# Mutating an antibody Fv against a Brevibacillus HPr protein

The starting design was an antibody Fv seated against a mostly helical face of an HPr family phosphocarrier protein from Brevibacillus.

Target: MRMKKRLSITLRRALEPERMRNIVAKANQFDSYILIEHQNVQINAKSRLSTFGFFGAKQGETIVISAAGADAEEALEDLRSFLASE

Starting design: VH: QVQLVQSGAEVRKPGASVTVSCKTSGYTSTRFVIVWVRQAPGQGLEWMGVIDFDLGETYFAQKFKGRVTLTRDTSTSTVFMELSSLRSDDTAIYYCARLNIGVRRGFLYYYLDFWGQGTLVTVSS VL: DIVMTQSPLSLPVTPGEAASISCRSSQSLLVANGNVMLDWYLQKPGQSPQLLIYLLSDRFTGVPHRFSGSGSGTEFTLKISRVEAEDVGVYYCMQNYLTLTFGQGTKVEIK

Folding the sequences together gives this model.
Amino acid sequence: MRMKKRLSITLRRALEPERMRNIVAKANQFDSYILIEHQNVQINAKSRLSTFGFFGAKQGETIVISAAGADAEEALEDLRSFLASE
Amino acid sequence: QVQLVQSGAEVRKPGASVTVSCKTSGYTSTRFVIVWVRQAPGQGLEWMGVIDFDLGETYFAQKFKGRVTLTRDTSTSTVFMELSSLRSDDTAIYYCARLNIGVRRGFLYYYLDFWGQGTLVTVSS
Amino acid sequence: DIVMTQSPLSLPVTPGEAASISCRSSQSLLVANGNVMLDWYLQKPGQSPQLLIYLLSDRFTGVPHRFSGSGSGTEFTLKISRVEAEDVGVYYCMQNYLTLTFGQGTKVEIK
Repeated sequence: MRMKKRLSITLRRALEPERMRNIVAKANQFDSYILIEHQNVQINAKSRLSTFGFFGAKQGETIVISAAGADAEEALEDLRSFLASE
Repeated sequence: QVQLVQSGAEVRKPGASVTVSCKTSGYTSTRFVIVWVRQAPGQGLEWMGVIDFDLGETYFAQKFKGRVTLTRDTSTSTVFMELSSLRSDDTAIYYCARLNIGVRRGFLYYYLDFWGQGTLVTVSS
Repeated sequence: DIVMTQSPLSLPVTPGEAASISCRSSQSLLVANGNVMLDWYLQKPGQSPQLLIYLLSDRFTGVPHRFSGSGSGTEFTLKISRVEAEDVGVYYCMQNYLTLTFGQGTKVEIK
């Protein structure tokens, strides 16, 4: 049985395609299923095609990251730390 | 060796739909990604959409959104591109190509390393 | 969309001479660690396109060393050090920074 965890992040700077590529690489280090949501658009954070689905979240906007799986909390904390280290 | 073999030429009238197939072979993994690119007579290359064969995930160029559907048949390693509400300016050669995906220093990058032979679709009244 | 602009659109060449094709992007294709998300493709007459160069300057397997790519984040050049008859066709740059966009093509012909 796995639990779904959610984390809301207010961006300190825009989610540029370069940052999205990094998020994908980091997300793939975890076994959990990870989604990123912005303004009712969801993408699989582990998707090799995520830059085709890029939604362009801007500075000051909020994204929601959710994870489901045994390492969900670790995954969310790693991604939060990455996005905060701007 | 990787091969992408496309279905034969098609002729359609305006308002109809067309489906072009792209069968992959020579690769031992089902984790491939196919893009569709078209080329109108005397014109350049235009990306239409992409499908992740394994996940079924699709994305489309804005110009074709709502008119293009990409599907796959996992049992035959085949991808299908359907273009609806055809117009005369949809006359083009339609290519499928494999999107190779690599990672260099934490960054995804893409290139199109194998291409199908092309399928001519002619739309005329 | 990122717009890719090529010049020249037509390039007549004499075999044995060098050729240079330019491509410009409407925004930077540069990411961290110096990677530039730009490829070059060649479409020979009557054929499907084929990959020549990826990540700005890396030659794809089997591509002769006479082909080289270089550039900045927004301006890119494909050079052919000594053009051969088999090099005729249309050359396309393509960005893969955000979706995929091709330049208009540069037709290389032997005069």

Antibody residues are labelled HC (heavy chain) or LC (light chain), and unlabelled residues belong to the target. Numbering runs sequentially along each chain. All structures and changes in binding came from computation, not measurement.

Target Phe52 lay among HC Trp47, Val50, Tyr59, Leu99 and Tyr110 and LC Thr99 and Leu100. Target Arg48 formed a salt bridge with HC Asp52, while the third heavy-chain loop and the light chain met the helix bearing Glu18 and Arg21. Each candidate was made from the best design so far, called the reference, and compared with it.

## HC R31L and LC A32Y

HC Arg31 made a backbone hydrogen bond with Arg48 despite their like charges, and LC Ala32 made one with Glu18. The candidate was predicted to match the reference and was set aside. HC Leu31 scarcely reached Arg48, while LC Tyr32 added packing against Glu18. Gains and losses may have cancelled.

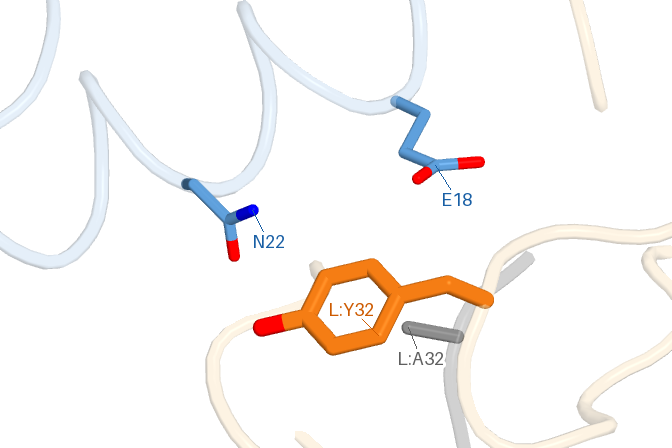
LC A32Y beside Glu18 and Asn22, with the old side chain gray, the new one orange and target residues blue. In every panel, a dashed line is a polar contact in that particular model; a bond that most other predictions lack is treated as absent in the text.

## HC G106D and HC Y109I

In the third heavy-chain loop, HC Gly106 grazed Arg21 and Ala25, and HC Tyr109 grazed Arg21. Predicted affinity went up, and the candidate became the reference. HC Asp106 hydrogen-bonded to Gln29, HC Ile109 remained peripheral, and HC Leu108 gained packing against Arg21 and Ala25. These additions probably outweighed the loss of some light-chain contacts with Arg21.

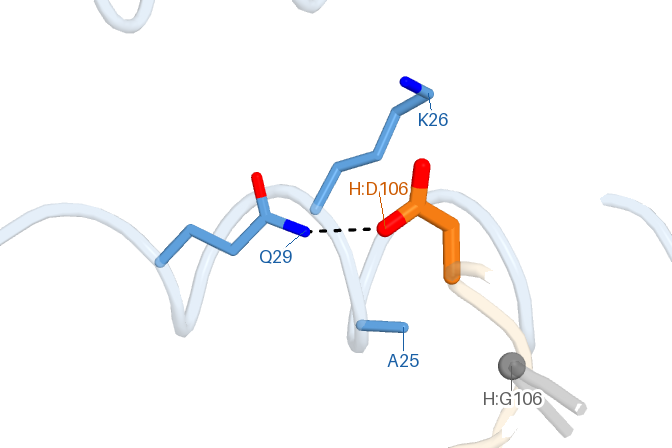
HC G106D with Ala25, Lys26 and Gln29.

## HC F32Y and HC L99I

HC Phe32 lay at the fringe of Arg48, and HC Leu99 rested against Phe52. The candidate's computed affinity came out behind that of the reference. Its contacts were essentially unchanged and did not explain the decline.

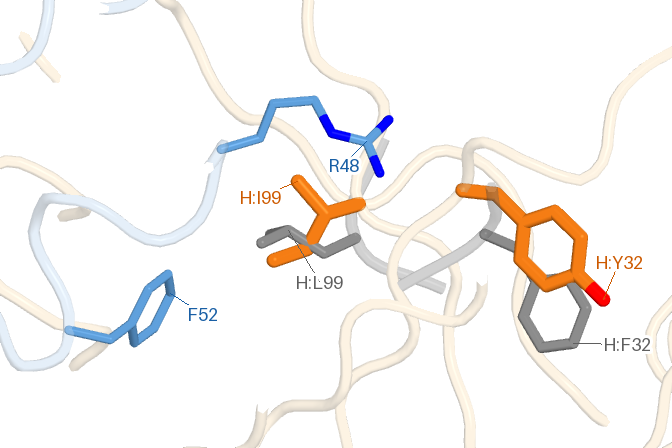
HC L99I and HC F32Y with Arg48 and Phe52.

## HC F107I and LC M37L

HC Phe107 lay against Glu18 and Arg21, while LC Met37 only brushed Arg21. Modelled binding remained comparable, so the reference stood. HC Ile107 kept Arg21 but lost Glu18, and LC Leu37 packed against Arg21, perhaps in compensation.

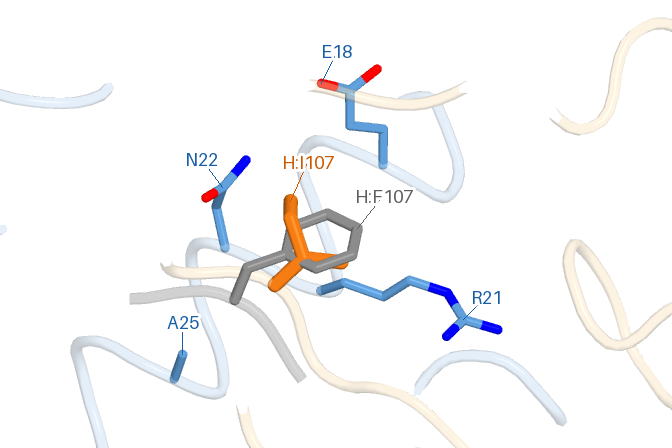
HC F107I with Glu18, Arg21, Asn22 and Ala25.

## LC V31T and LC N33D

In the first light-chain loop, LC Val31 packed against Glu18, which LC Asn33 hardly reached. The pair was predicted to outperform the reference and was carried forward. LC Thr31 preserved the packing, while LC Asp33 formed a salt bridge with Arg19 and a hydrogen bond to Asn22. The third heavy-chain loop also gained backbone hydrogen bonds with this helix. Charge pairing was a plausible cause, although neither mutation was tested alone.

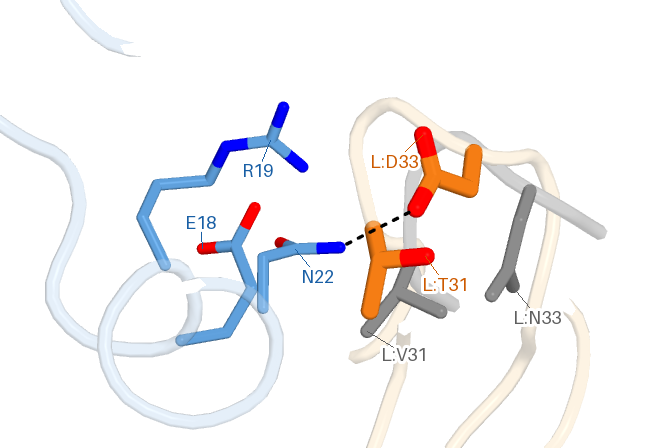
LC V31T and LC N33D with Glu18, Arg19 and Asn22.

## HC E57H and HC I101W

HC Glu57 hydrogen-bonded to Ser47 in a target loop, and HC Ile101 leaned on Arg48. Predicted affinity went down. The antibody shifted on the target, and neither new residue held a steady contact. Tryptophan may have been too bulky, or histidine a poor substitute for the carboxylate.

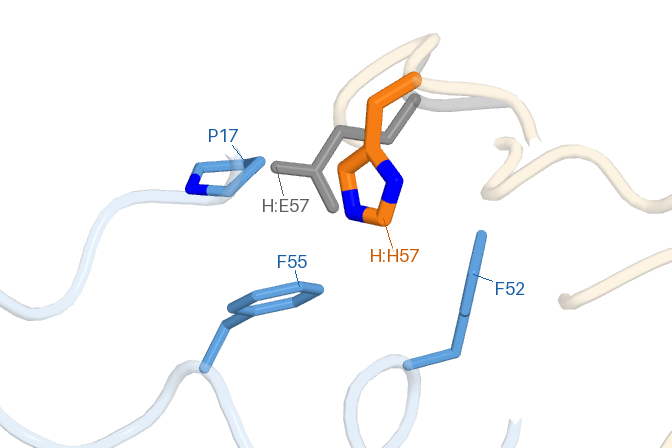
HC E57H with Pro17, Phe52 and Phe55, the old binder superimposed on the new pose.

## HC I101S and LC L98V

HC Ile101 packed against Arg48, and LC Leu98 against Pro17. Set against the reference, the candidate came out behind in computed affinity. LC Val98 still met Pro17, but HC Ser101 had little contact with Arg48. Together with the tryptophan result, this suggested a preference for a medium-sized nonpolar residue at HC 101.

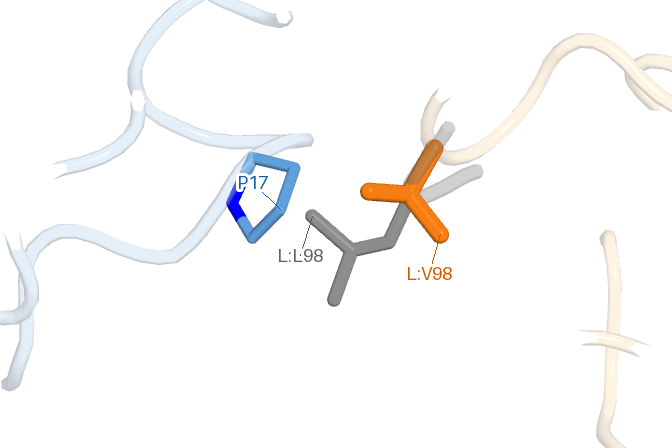
LC L98V with Pro17.

## HC Y59V and LC M37L

HC Tyr59, in the second heavy-chain loop, covered Leu49, Phe52 and Gly53, while LC Met37 grazed Arg21. Predicted binding improved, making this candidate the reference. HC Val59 retained Leu49 and Phe52, LC Leu37 stayed marginal, and LC Leu98 lost its packing with Pro17. Valine apparently sufficed for the hydrophobic patch, but the contacts did not account for the gain.

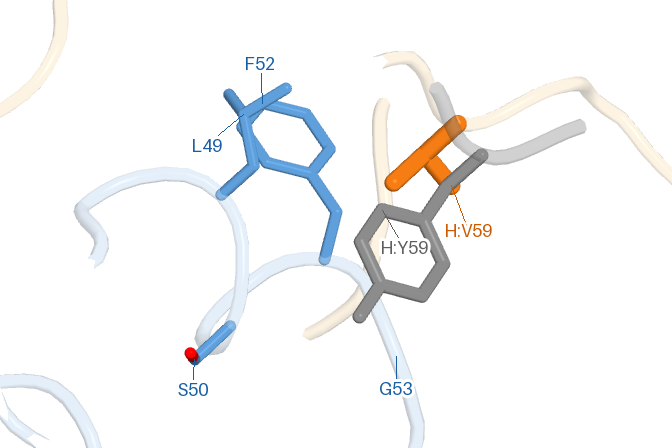
HC Y59V with Leu49, Ser50, Phe52 and Gly53.

## HC F32W and LC L37D

HC Phe32 and LC Leu37 made only glancing contact with Arg48 and Arg21, respectively. The candidate was predicted to underperform the reference by a wide margin. LC Asp37 gained a salt bridge with Arg21, and HC Trp32 remained peripheral, but hydrogen bonds from HC Arg31 and HC Asp106 disappeared. Those losses, and possibly the cost of stripping water from a carboxylate, may have outweighed the new bridge.

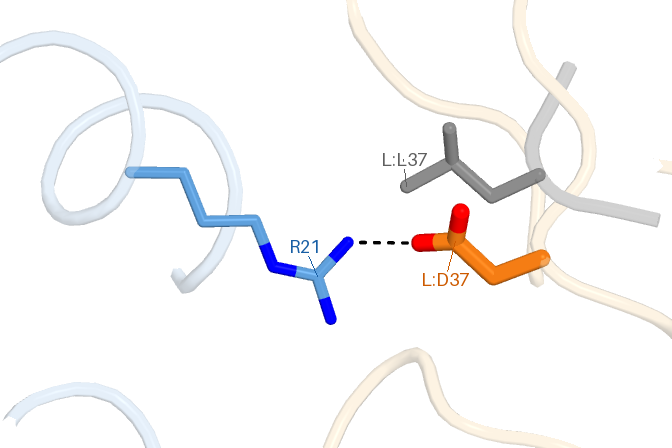
LC L37D with Arg21.

## HC V50I and HC F107Y

HC Val50 sat against Leu49 and Phe52, and HC Phe107 against Arg21 and Asn22. Computed affinity fell sharply. Both replacements kept those partners, and HC Tyr107 added Glu18. However, HC Trp47 lost its packing with Phe52, as did HC Asp106 with Lys26, and HC Leu108 lost its backbone-to-backbone bond with Arg21. Even small additions of bulk may have displaced neighbors.

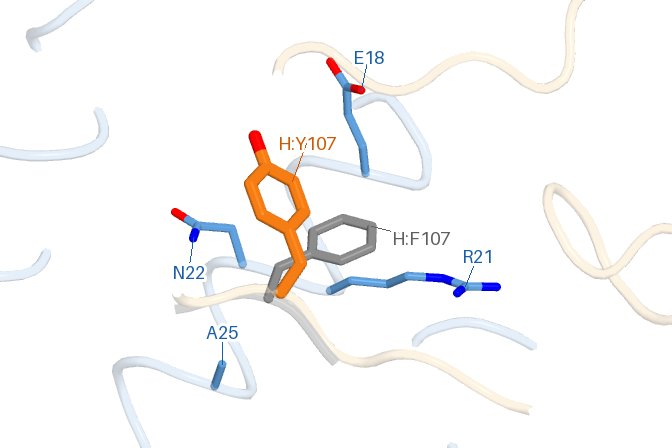
HC F107Y with Glu18, Arg21, Asn22 and Ala25.

## HC L108Y and LC N96W

HC Leu108 and LC Asn96, each in its chain's third loop, hydrogen-bonded with Arg21, and the leucine also packed against Arg21, Val24 and Ala25. The candidate's predicted affinity came out far behind. HC Tyr108 touched Val24, Ala25 and Arg48 but abandoned Arg21. LC Trp96 kept the backbone bond with Arg21 but traded the side-chain bond for packing. The large rings probably disrupted the polar network around this arginine.

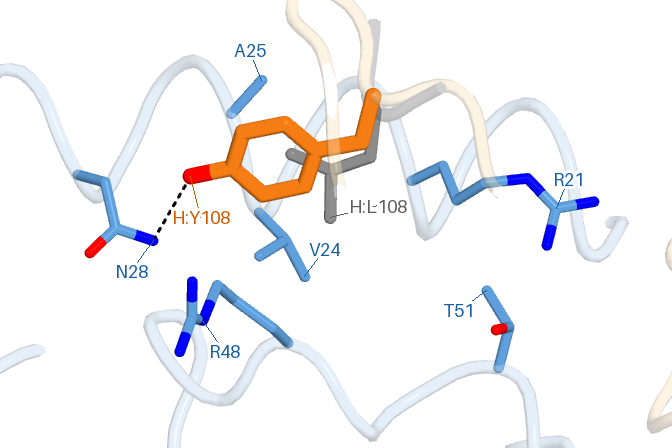
HC L108Y with Arg21, Val24, Ala25, Asn28, Arg48 and Thr51.

## HC D106G and LC N96T

HC Asp106 by now had a salt bridge with Lys26 and hydrogen bonds with Gln29 and Asn22, while LC Asn96 held Arg21. Modelled binding deteriorated greatly. HC Gly106 and LC Thr96 retained only backbone bonds, with Asn22 and Arg21 respectively, suggesting that the lost side-chain interactions mattered.

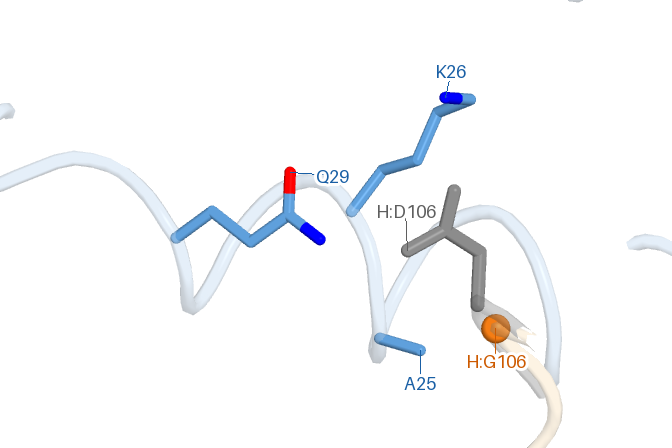
HC D106G with Ala25, Lys26 and Gln29.

## HC D106N and LC T31L

HC Asp106 engaged Asn22, Lys26 and Gln29, and LC Thr31 rested on Glu18. This pair was predicted to fall far short of the reference. HC Asn106, similar in shape but neutral, kept only the backbone bond with Asn22. LC Leu31 still met Glu18, but LC Asp33 lost Arg19 and Asn22. Broken charge pairing on either chain could have been responsible.

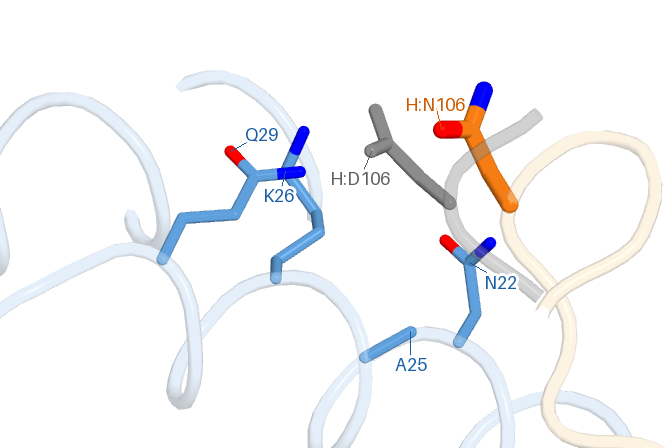
HC D106N with Asn22, Ala25, Lys26 and Gln29.

## LC T31N and LC A32W

LC Thr31 touched Glu18, while LC Ala32 made a backbone bond with Glu18 and packed against Arg19. Predicted affinity dropped. LC Asn31 kept its contact, and LC Trp32 instead reached Asn22 and Phe82. LC Asp33 again lost Arg19 and Asn22, perhaps because its bulky neighbor rearranged the loop.

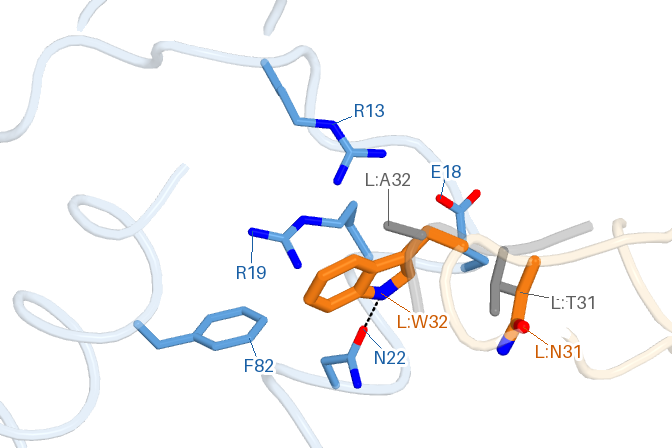
LC A32W and LC T31N with Arg13, Glu18, Arg19, Asn22 and Phe82.

## HC F32N and HC I51V

HC Phe32 only skimmed Arg48, as HC Ile51 did Leu49. Computed affinity came out about even, and the reference was retained. Both replacements stayed peripheral, which probably explained the tolerance, although HC Arg31 lost its backbone bond with Arg48.

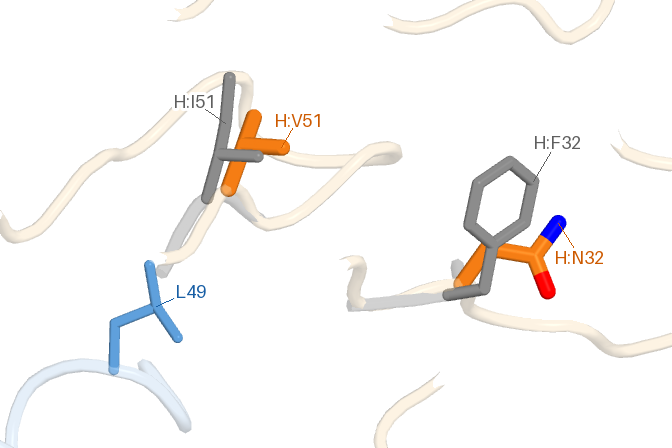
HC I51V and HC F32N with Leu49.

## The resulting design and the target's preferences

The best design carried HC Y59V, G106D and Y109I with LC V31T, N33D and M37L. It was predicted to bind far better than the starting design, and its interface was modelled with confidence.

Final design: VH: QVQLVQSGAEVRKPGASVTVSCKTSGYTSTRFVIVWVRQAPGQGLEWMGVIDFDLGETVFAQKFKGRVTLTRDTSTSTVFMELSSLRSDDTAIYYCARLNIGVRRDFLIYYLDFWGQGTLVTVSS VL: DIVMTQSPLSLPVTPGEAASISCRSSQSLLTADGNVLLDWYLQKPGQSPQLLIYLLSDRFTGVPHRFSGSGSGTEFTLKISRVEAEDVGVYYCMQNYLTLTFGQGTKVEIK

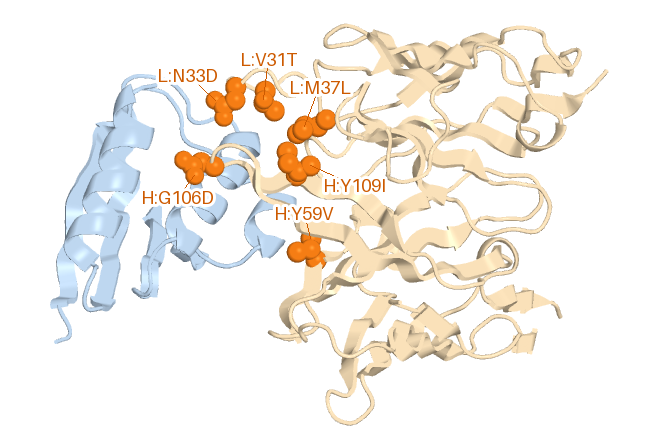
The final complex, with the target pale blue, the binder pale orange and side chains that differ from the start as orange spheres.

Because mutations came in pairs, preferences at single positions remained inferences. The predictions favored aspartates at HC 106, facing Lys26 and Gln29, and at LC 33, facing Arg19 and Asn22. Around Arg21, they favored the aliphatic HC Leu108 and the hydrogen-bonding amide of LC Asn96. The Leu49 and Phe52 patch suited compact nonpolar residues at HC 50 and HC 59, supported by HC Trp47, HC Leu99, HC Tyr110 and LC Leu100. HC Asp52 and HC Ile101 supplied charge and packing for Arg48, and HC Glu57 bonded to Ser47.

The predictions disfavored candidates that removed the charge at HC 106, shrank HC Ile101 to serine, or put large rings at HC 101, HC 108 or LC 96. Added bulk at HC 50 and HC 107 together also fared poorly. A new contact, even a salt bridge as at LC 37, was best avoided when it came at the expense of the surrounding hydrogen bonds.